Scientist: The target is a STAS/SEC14 domain-containing protein from a Chloroflexota bacterium.

Target sequence: MSFKVEQISGEPIITITLYPDFNFSEENALSVQAMLDLLNAASQPSFLLIDMQASPDLGQIVVGADLATRGPNPLMHHKNVRQVLVATTDDLIAQVSRGLASQLFGHVNIEVFPTMNDALRYARSQP

Starting nanobody, numbered sequentially like the target: QVQLVESGGGSVQAGGSLRLSCAASGRTSNIFMMAWFRQAPGKERENVAVIFWETGGTYYAESVKGRFTISRDNAKNTVYLQMNSLKPEDTAVYYCAAFRVDRDGDGYRLSLLYWGQGTQVTVSS

Predicted starting complex, target first:
Amino acid sequence: MSFKVEQISGEPIITITLYPDFNFSEENALSVQAMLDLLNAASQPSFLLIDMQASPDLGQIVVGADLATRGPNPLMHHKNVRQVLVATTDDLIAQVSRGLASQLFGHVNIEVFPTMNDALRYARSQP
Amino acid sequence: QVQLVESGGGSVQAGGSLRLSCAASGRTSNIFMMAWFRQAPGKERENVAVIFWETGGTYYAESVKGRFTISRDNAKNTVYLQMNSLKPEDTAVYYCAAFRVDRDGDGYRLSLLYWGQGTQVTVSS
């Protein structure tokens, strides 16, 4: 598997890491289902942290954004997603991610950070 | 249901400039971003530039950064690609693309990325 999904023990934080070799056409559905399984089992709304180490092309970014917000499994609008935090240094991914907060994608509550450590610090600082 | 028509292609000598236009018609509401792609003979289609509709943010491939500028005219539903300091390596068919988000109920996901028919750019040494 070229991704890793974890529930951080004792915290309302779910993380996914998309490694550089992540296969968007073959692995995306498995990664989404793994995150949904944790969200469905969650006892409270949780932060969803996405460590974007993969480098998708524009077409892959577009399809992923649509599926995550409006597809059959609208992950980013799941009732137990408190906020989506994206870790990336890729300007294109950052700009698309920020765009998911727009009306076009249903106002996803989303923030972008340069590192997972920054995203974790933010999540842990929230009430 | 979005039609994109490119224009402004042609032949130019190295160092020259061209300005491409892409006029969008049909269901042009809910465009999230528009982009230029290019495809040289025997090569895969590659992204050249992106413009984000609401923010006006832009993105450029490294090979064209500093030489190409993407811009828009919302009143005309038109996107432009200003290409300066052209090189023979820029020779390709240039395609306009639009990413449109269907917000309400039509069920059509796979057509969110619309393509024009392309315009030829030829840069001679």

Colleague: All structures and binding outcomes here are predicted rather than measured.

Scientist: Good or bad for binding: F32D with R109Y?

Colleague: Very bad, by prediction. In the starting binder, CDR1 Phe32 rests against target Val96, Gly99, Leu104 and Phe105, while CDR3 Arg109 lies against target Arg70. The mutant cannot be placed reliably. A charge in that greasy patch is probably costly, but either substitution could contribute.

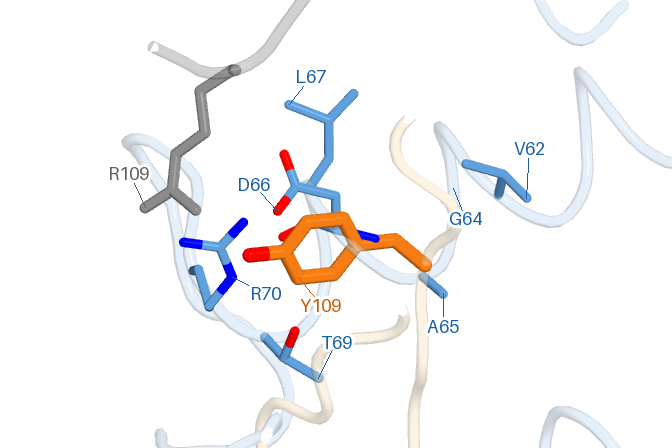
R109Y overlaid on the earlier pose near target Asp66, Leu67 and Arg70, with the old side chain gray, the new one orange and target residues blue. In every panel, a dashed line is a polar contact in that particular model; some don't hold up in repeat predictions, and the text doesn't count them.

Scientist: What does F32L alone do to binding?

Colleague: It greatly weakens predicted binding, again leaving no dependable pose. Leucine is still hydrophobic, so the patch around target Val96 and Phe105 seems to need the reach or flat face of a ring as well.

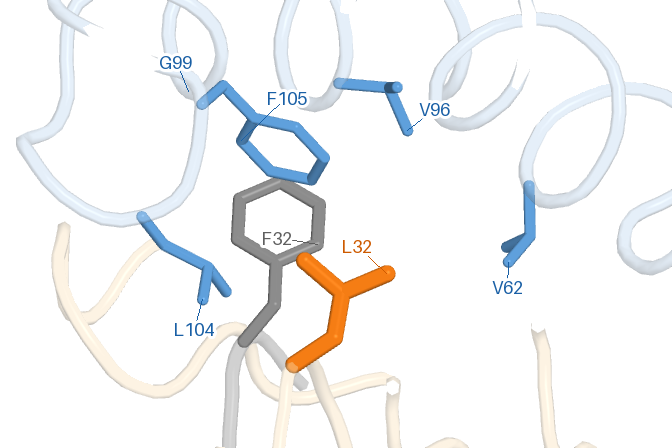
F32L with target Val62, Val96, Gly99, Leu104 and Phe105.

Scientist: Does G105D give the target a stronger partner than the current lead?

Colleague: Yes, a stronger one is predicted, and it becomes the current lead. Neither glycine nor aspartate at this CDR3 position keeps hold of the target. Nearby, though, binder Asp106 and Tyr108 gain backbone hydrogen bonds with target Gly71 and Thr69, respectively, and binder Phe99 trades target Phe105 for Leu58. Replacing a flexible glycine may favor a loop shape that fits better.

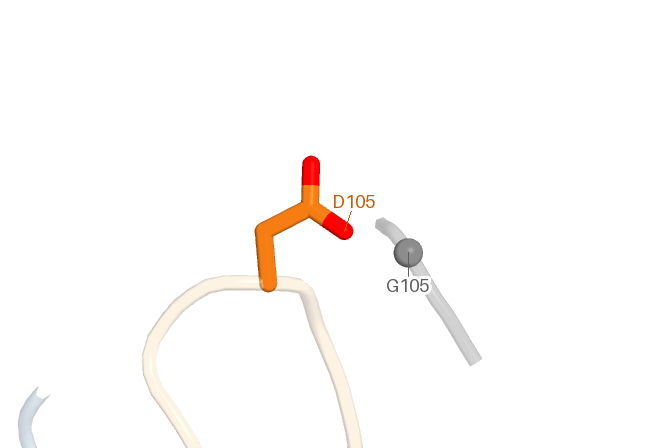
G105D, with the earlier binder overlaid on the mutant's pose.

Scientist: Is T58G with Y108F good or bad for binding?

Colleague: Neither, in the model, so the current lead stays. Binder position 58 in CDR2 bonds to target Gln95 through its backbone, which glycine preserves. Binder Phe108, like the tyrosine, sits against target His77, Leu104, Phe105 and Gly106 and bonds to Thr69, adding a backbone bond to Arg70. The tyrosine hydroxyl looks dispensable.

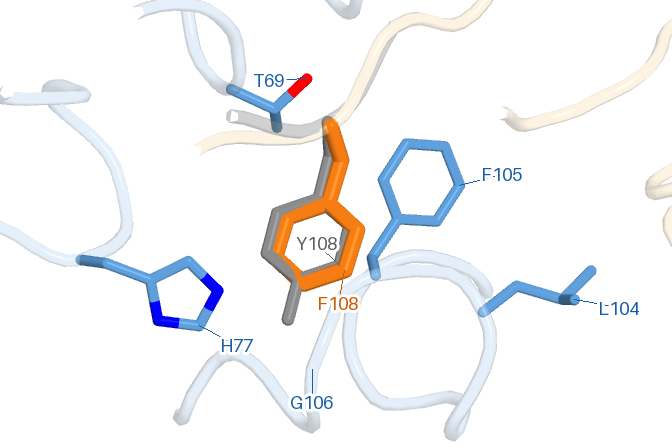
Y108F with target Thr69, His77, Leu104, Phe105 and Gly106.

Scientist: What do I31N and D106Q do together?

Colleague: They sharply weaken predicted binding. In the current lead, CDR1 Ile31 only grazes target Leu104, while CDR3 Asp106 forms a salt bridge with target Arg70 besides its bond to Gly71. Neutral glutamine cannot make that bridge, but the mutant has no trustworthy pose, and the blame cannot be divided.

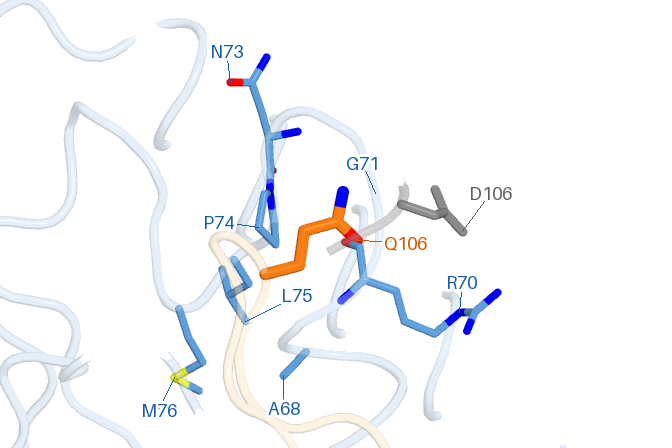
D106Q overlaid on the earlier pose near target Arg70, Gly71 and Asn73.

Scientist: Could you check whether L110A with S111R makes a stronger partner?

Colleague: It makes a weaker one, as modelled. CDR3 Leu110 contacts target Val62 and Phe105 and bonds through its backbone to target Asp66. Alanine loses all of this, and binder position 111 has no lasting contact before or after. The binder shifts, gaining contacts with target Val62 and Arg70 elsewhere but losing backbone bonds to Thr69 and Gly71. The leucine may help seat the loop.

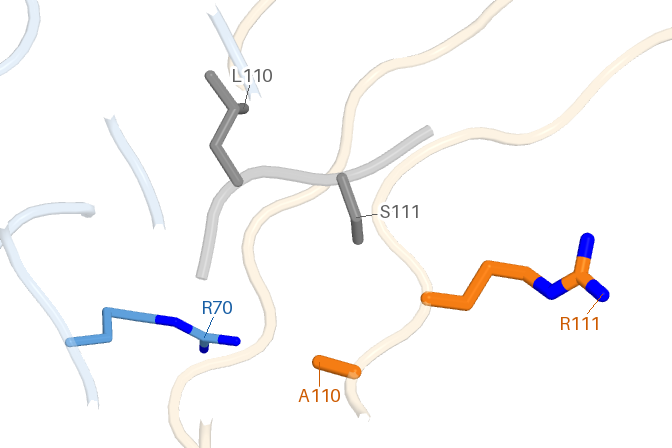
L110A and S111R near target Arg70, with the earlier binder overlaid on the mutant's pose.

Scientist: Good or bad for binding: F52I?

Colleague: Bad, the prediction says. CDR2 Phe52 spans Leu92, Gln95 and Val96 on a target helix. Isoleucine lets go of Leu92, and binder Thr58 loses its bond to Gln95. New contacts with target Asp91, including a salt bridge from binder Lys65, do not compensate. A smaller, branched side chain apparently covers this helix less well.

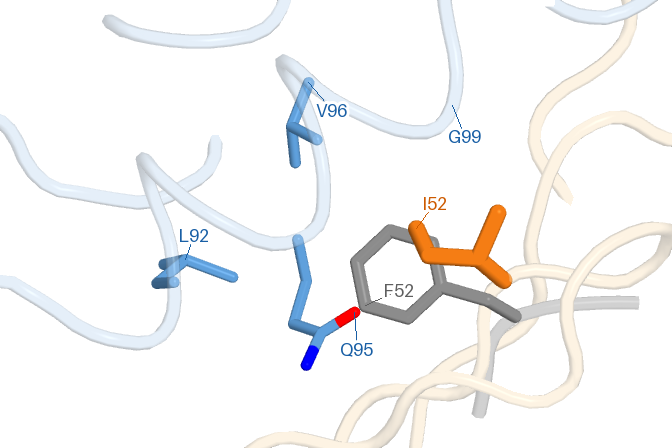
F52I with target Leu92, Gln95, Val96 and Gly99.

Scientist: What does Y59N with Y108R do to binding?

Colleague: Nothing notable; predicted binding holds steady, and neither is kept. CDR2 Asn59 retains the tyrosine's contact with target Leu92 and adds a hydrogen bond to Asp91, while binder Arg108 gives up the contacts Tyr108 made. The pose moves, bringing binder Glu54 into a hydrogen bond with target Ser102, among other changes. Gains and losses may cancel.

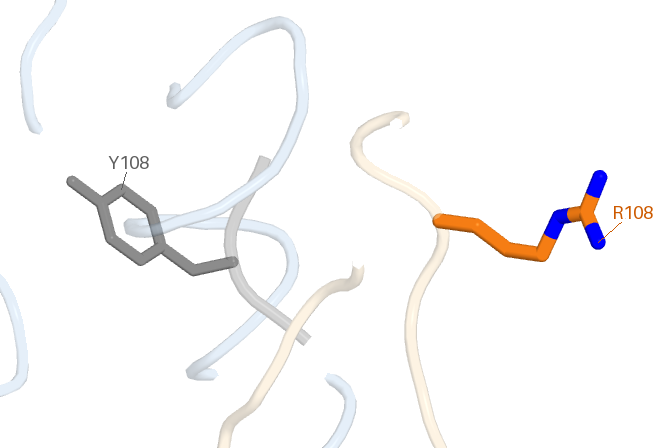
Y108R, with the earlier binder overlaid on the mutant's pose.

Scientist: Does Y59V with Y108S give the target a stronger partner?

Colleague: No, a far weaker one is predicted. Binder Val59 touches target Asp91 and Gln95 as well as Leu92, but binder Ser108 disengages, the pose shifts and the backbone bond to target Gly71 goes. Arg108 also disengages without a net penalty, so that alone is no explanation. This mutant may lack the previous one's compensating hydrogen bonds.

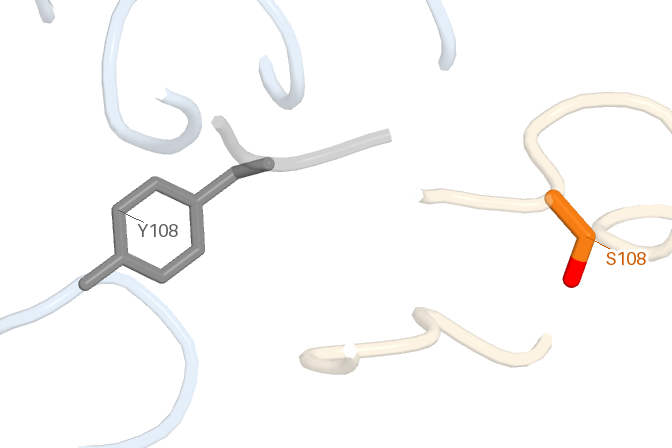
Y108S, with the earlier binder overlaid on the mutant's pose.

Scientist: Is M33L with L113F good or bad?

Colleague: Good for predicted binding, and both join G105D in the current lead. CDR1 Leu33 meets target Leu58 as methionine did. CDR3 Phe113 reaches target Leu58 and Val62, where the leucine had no stable contact. The binder resettles: its Arg109 and Ser111 hydrogen-bond to target Arg70 and Asp66, and its Leu110 meets target Leu67, while its Asp106 and Tyr108 lose their backbone bonds. Covering more hydrophobic helix surface plausibly helps, though neither substitution is tested alone.

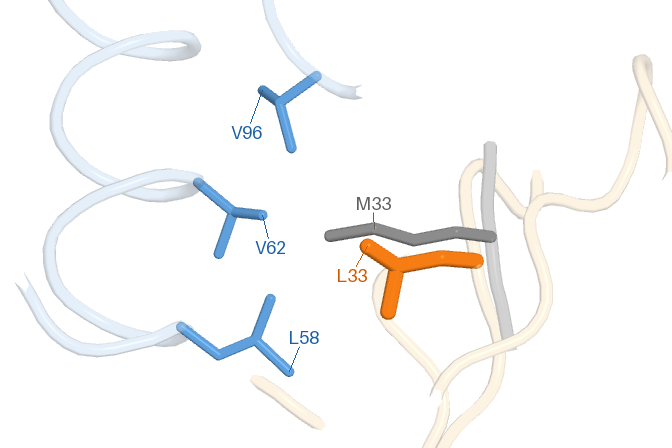
M33L with target Leu58, Val62 and Val96.

Scientist: What do R103P and S111N do to binding?

Colleague: Little, by prediction, so the current lead stands. In CDR3, Arg103 leans on target Leu104, whereas proline only brushes Arg70, Gln103 and Leu104. Binder Asn111 loses serine's hydrogen bonds to target Asp66, while binder Val101 gains target Arg70. Those bonds seem either minor or replaceable.

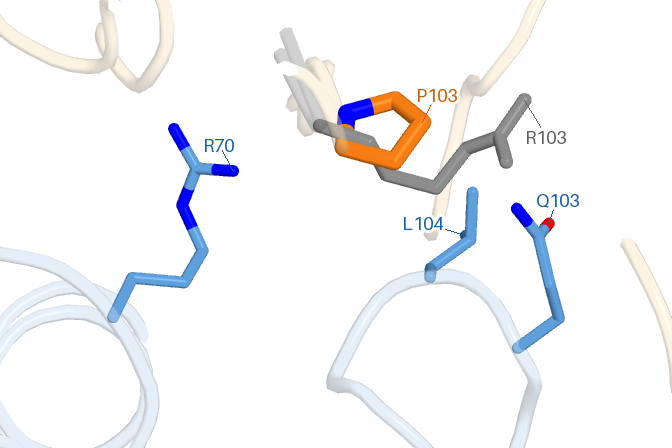
R103P with target Arg70, Gln103 and Leu104.

Scientist: Does F32L, made on the current lead, give a stronger partner?

Colleague: No, a weaker one in the model. This time there is a pose to inspect: binder Leu32 keeps target Leu104 and Phe105 but misses Val96 and Gly99. That suggests the ring matters because it bridges the target's helix and neighboring loop.

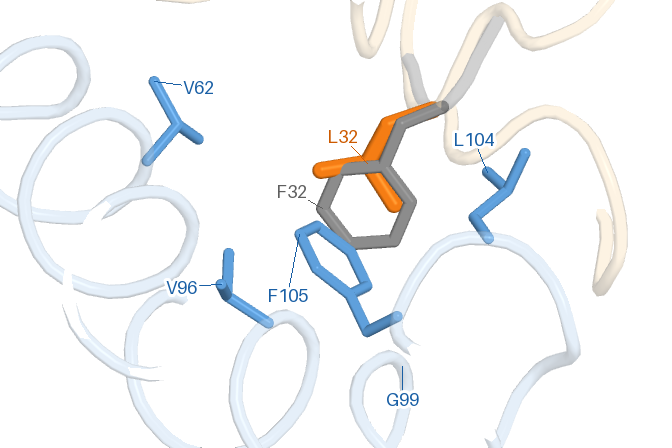
F32L with target Val62, Val96, Gly99, Leu104 and Phe105.

Scientist: Good or bad for binding: D106Y?

Colleague: Neither, as computed, and it is not carried forward. In the current lead, binder Asp106 has no salt bridge and merely skims target Gly71. Tyrosine finds no consistent contact, so there seems little to lose or gain here in this pose.

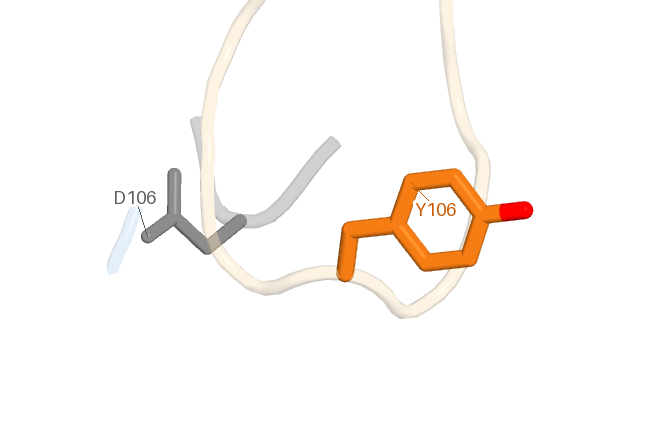
D106Y, with the earlier binder overlaid on the mutant's pose.

Scientist: What does N30V with F52L do?

Colleague: It greatly weakens modelled binding. CDR1 Asn30 sits against target Leu104, which valine hardly reaches. Binder Leu52 keeps target Gln95 but loses Leu92 and Val96, and backbone bonds to target Gln95 and Arg70 disappear despite some new packing elsewhere. As with F52I, losing the ring is a likely cause, although N30V may add to it.

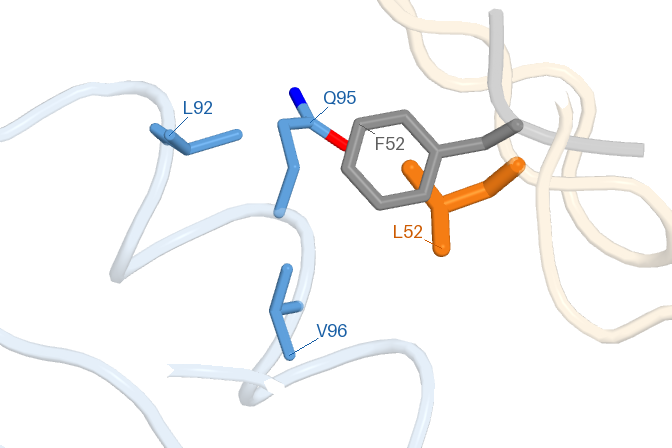
F52L with target Leu92, Gln95 and Val96.

Scientist: Could you check whether F99V makes a stronger partner than the current lead?

Colleague: The prediction is an equivalent one, so it is not adopted. CDR3 Phe99 now touches only target Val62, and valine does the same. A smaller hydrophobic side chain appears sufficient.

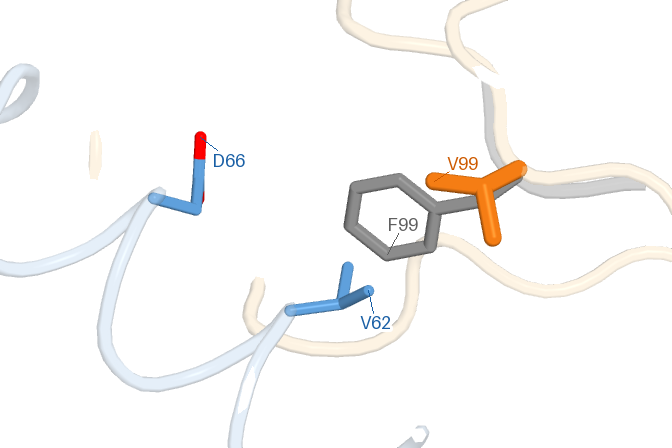
F99V with target Val62 and Asp66.

Scientist: Is N30K good or bad for binding?

Colleague: Neither is predicted, and the binder keeps Asn30. Lysine lies against target Leu104 as asparagine does, perhaps using its hydrocarbon stem. Elsewhere, binder Ser111 gains packing against target Asp66 while binder Leu110 leaves target Leu67.

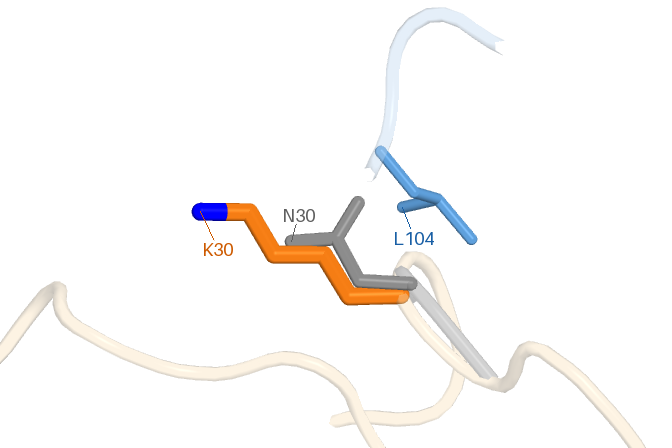
N30K with target Leu104.

Scientist: What does T58H do to binding?

Colleague: Expected binding holds steady, and the current lead is unchanged. Binder His58 keeps the hydrogen bond to target Gln95, just as threonine and glycine do, which fits a contact made by the backbone.

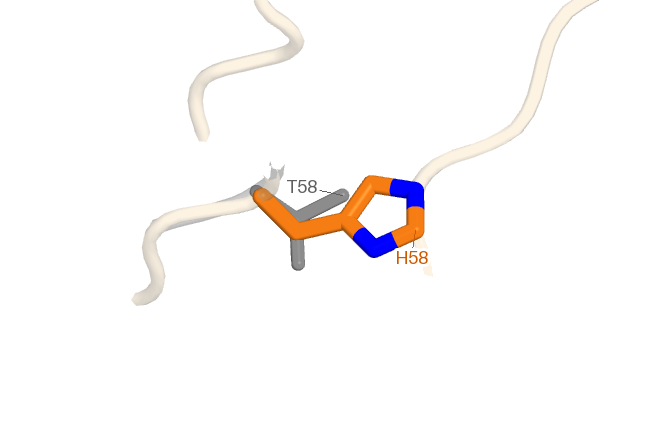
T58H, with no target residue near enough to draw.

Scientist: Which design is best overall?

Colleague: The one carrying M33L, G105D and L113F, predicted to bind far better than the starting nanobody.

Its sequence: QVQLVESGGGSVQAGGSLRLSCAASGRTSNIFLMAWFRQAPGKERENVAVIFWETGGTYYAESVKGRFTISRDNAKNTVYLQMNSLKPEDTAVYYCAAFRVDRDDDGYRLSLFYWGQGTQVTVSS

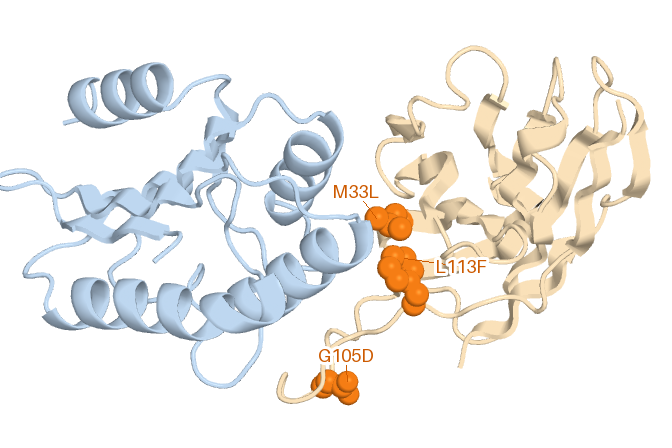
The whole final complex, with the target pale blue, the binder pale orange and M33L, G105D and L113F as orange spheres.

Scientist: So what does this target want from a binder?

Colleague: The predictions favor hydrophobic coverage built around aromatic rings: binder Phe32 across target Val96, Gly99, Leu104 and Phe105, and binder Phe52 along target Leu92, Gln95 and Val96. They also favor binder Leu33 and Phe113 as a pair around target Leu58 and Val62, and aspartate over glycine at binder position 105, probably for the shape of CDR3 as it runs past target Asp66 to Pro72.

Binder position 58 tolerates quite different side chains, position 30 accepts lysine and position 99 accepts valine. The predictions argue against swapping Phe32 or Phe52 for smaller residues, even hydrophobic ones, and against the pairs I31N with D106Q, L110A with S111R, and Y59V with Y108S. CDR3 contacts change as the pose moves, so each substitution there is best judged on the design that will carry it.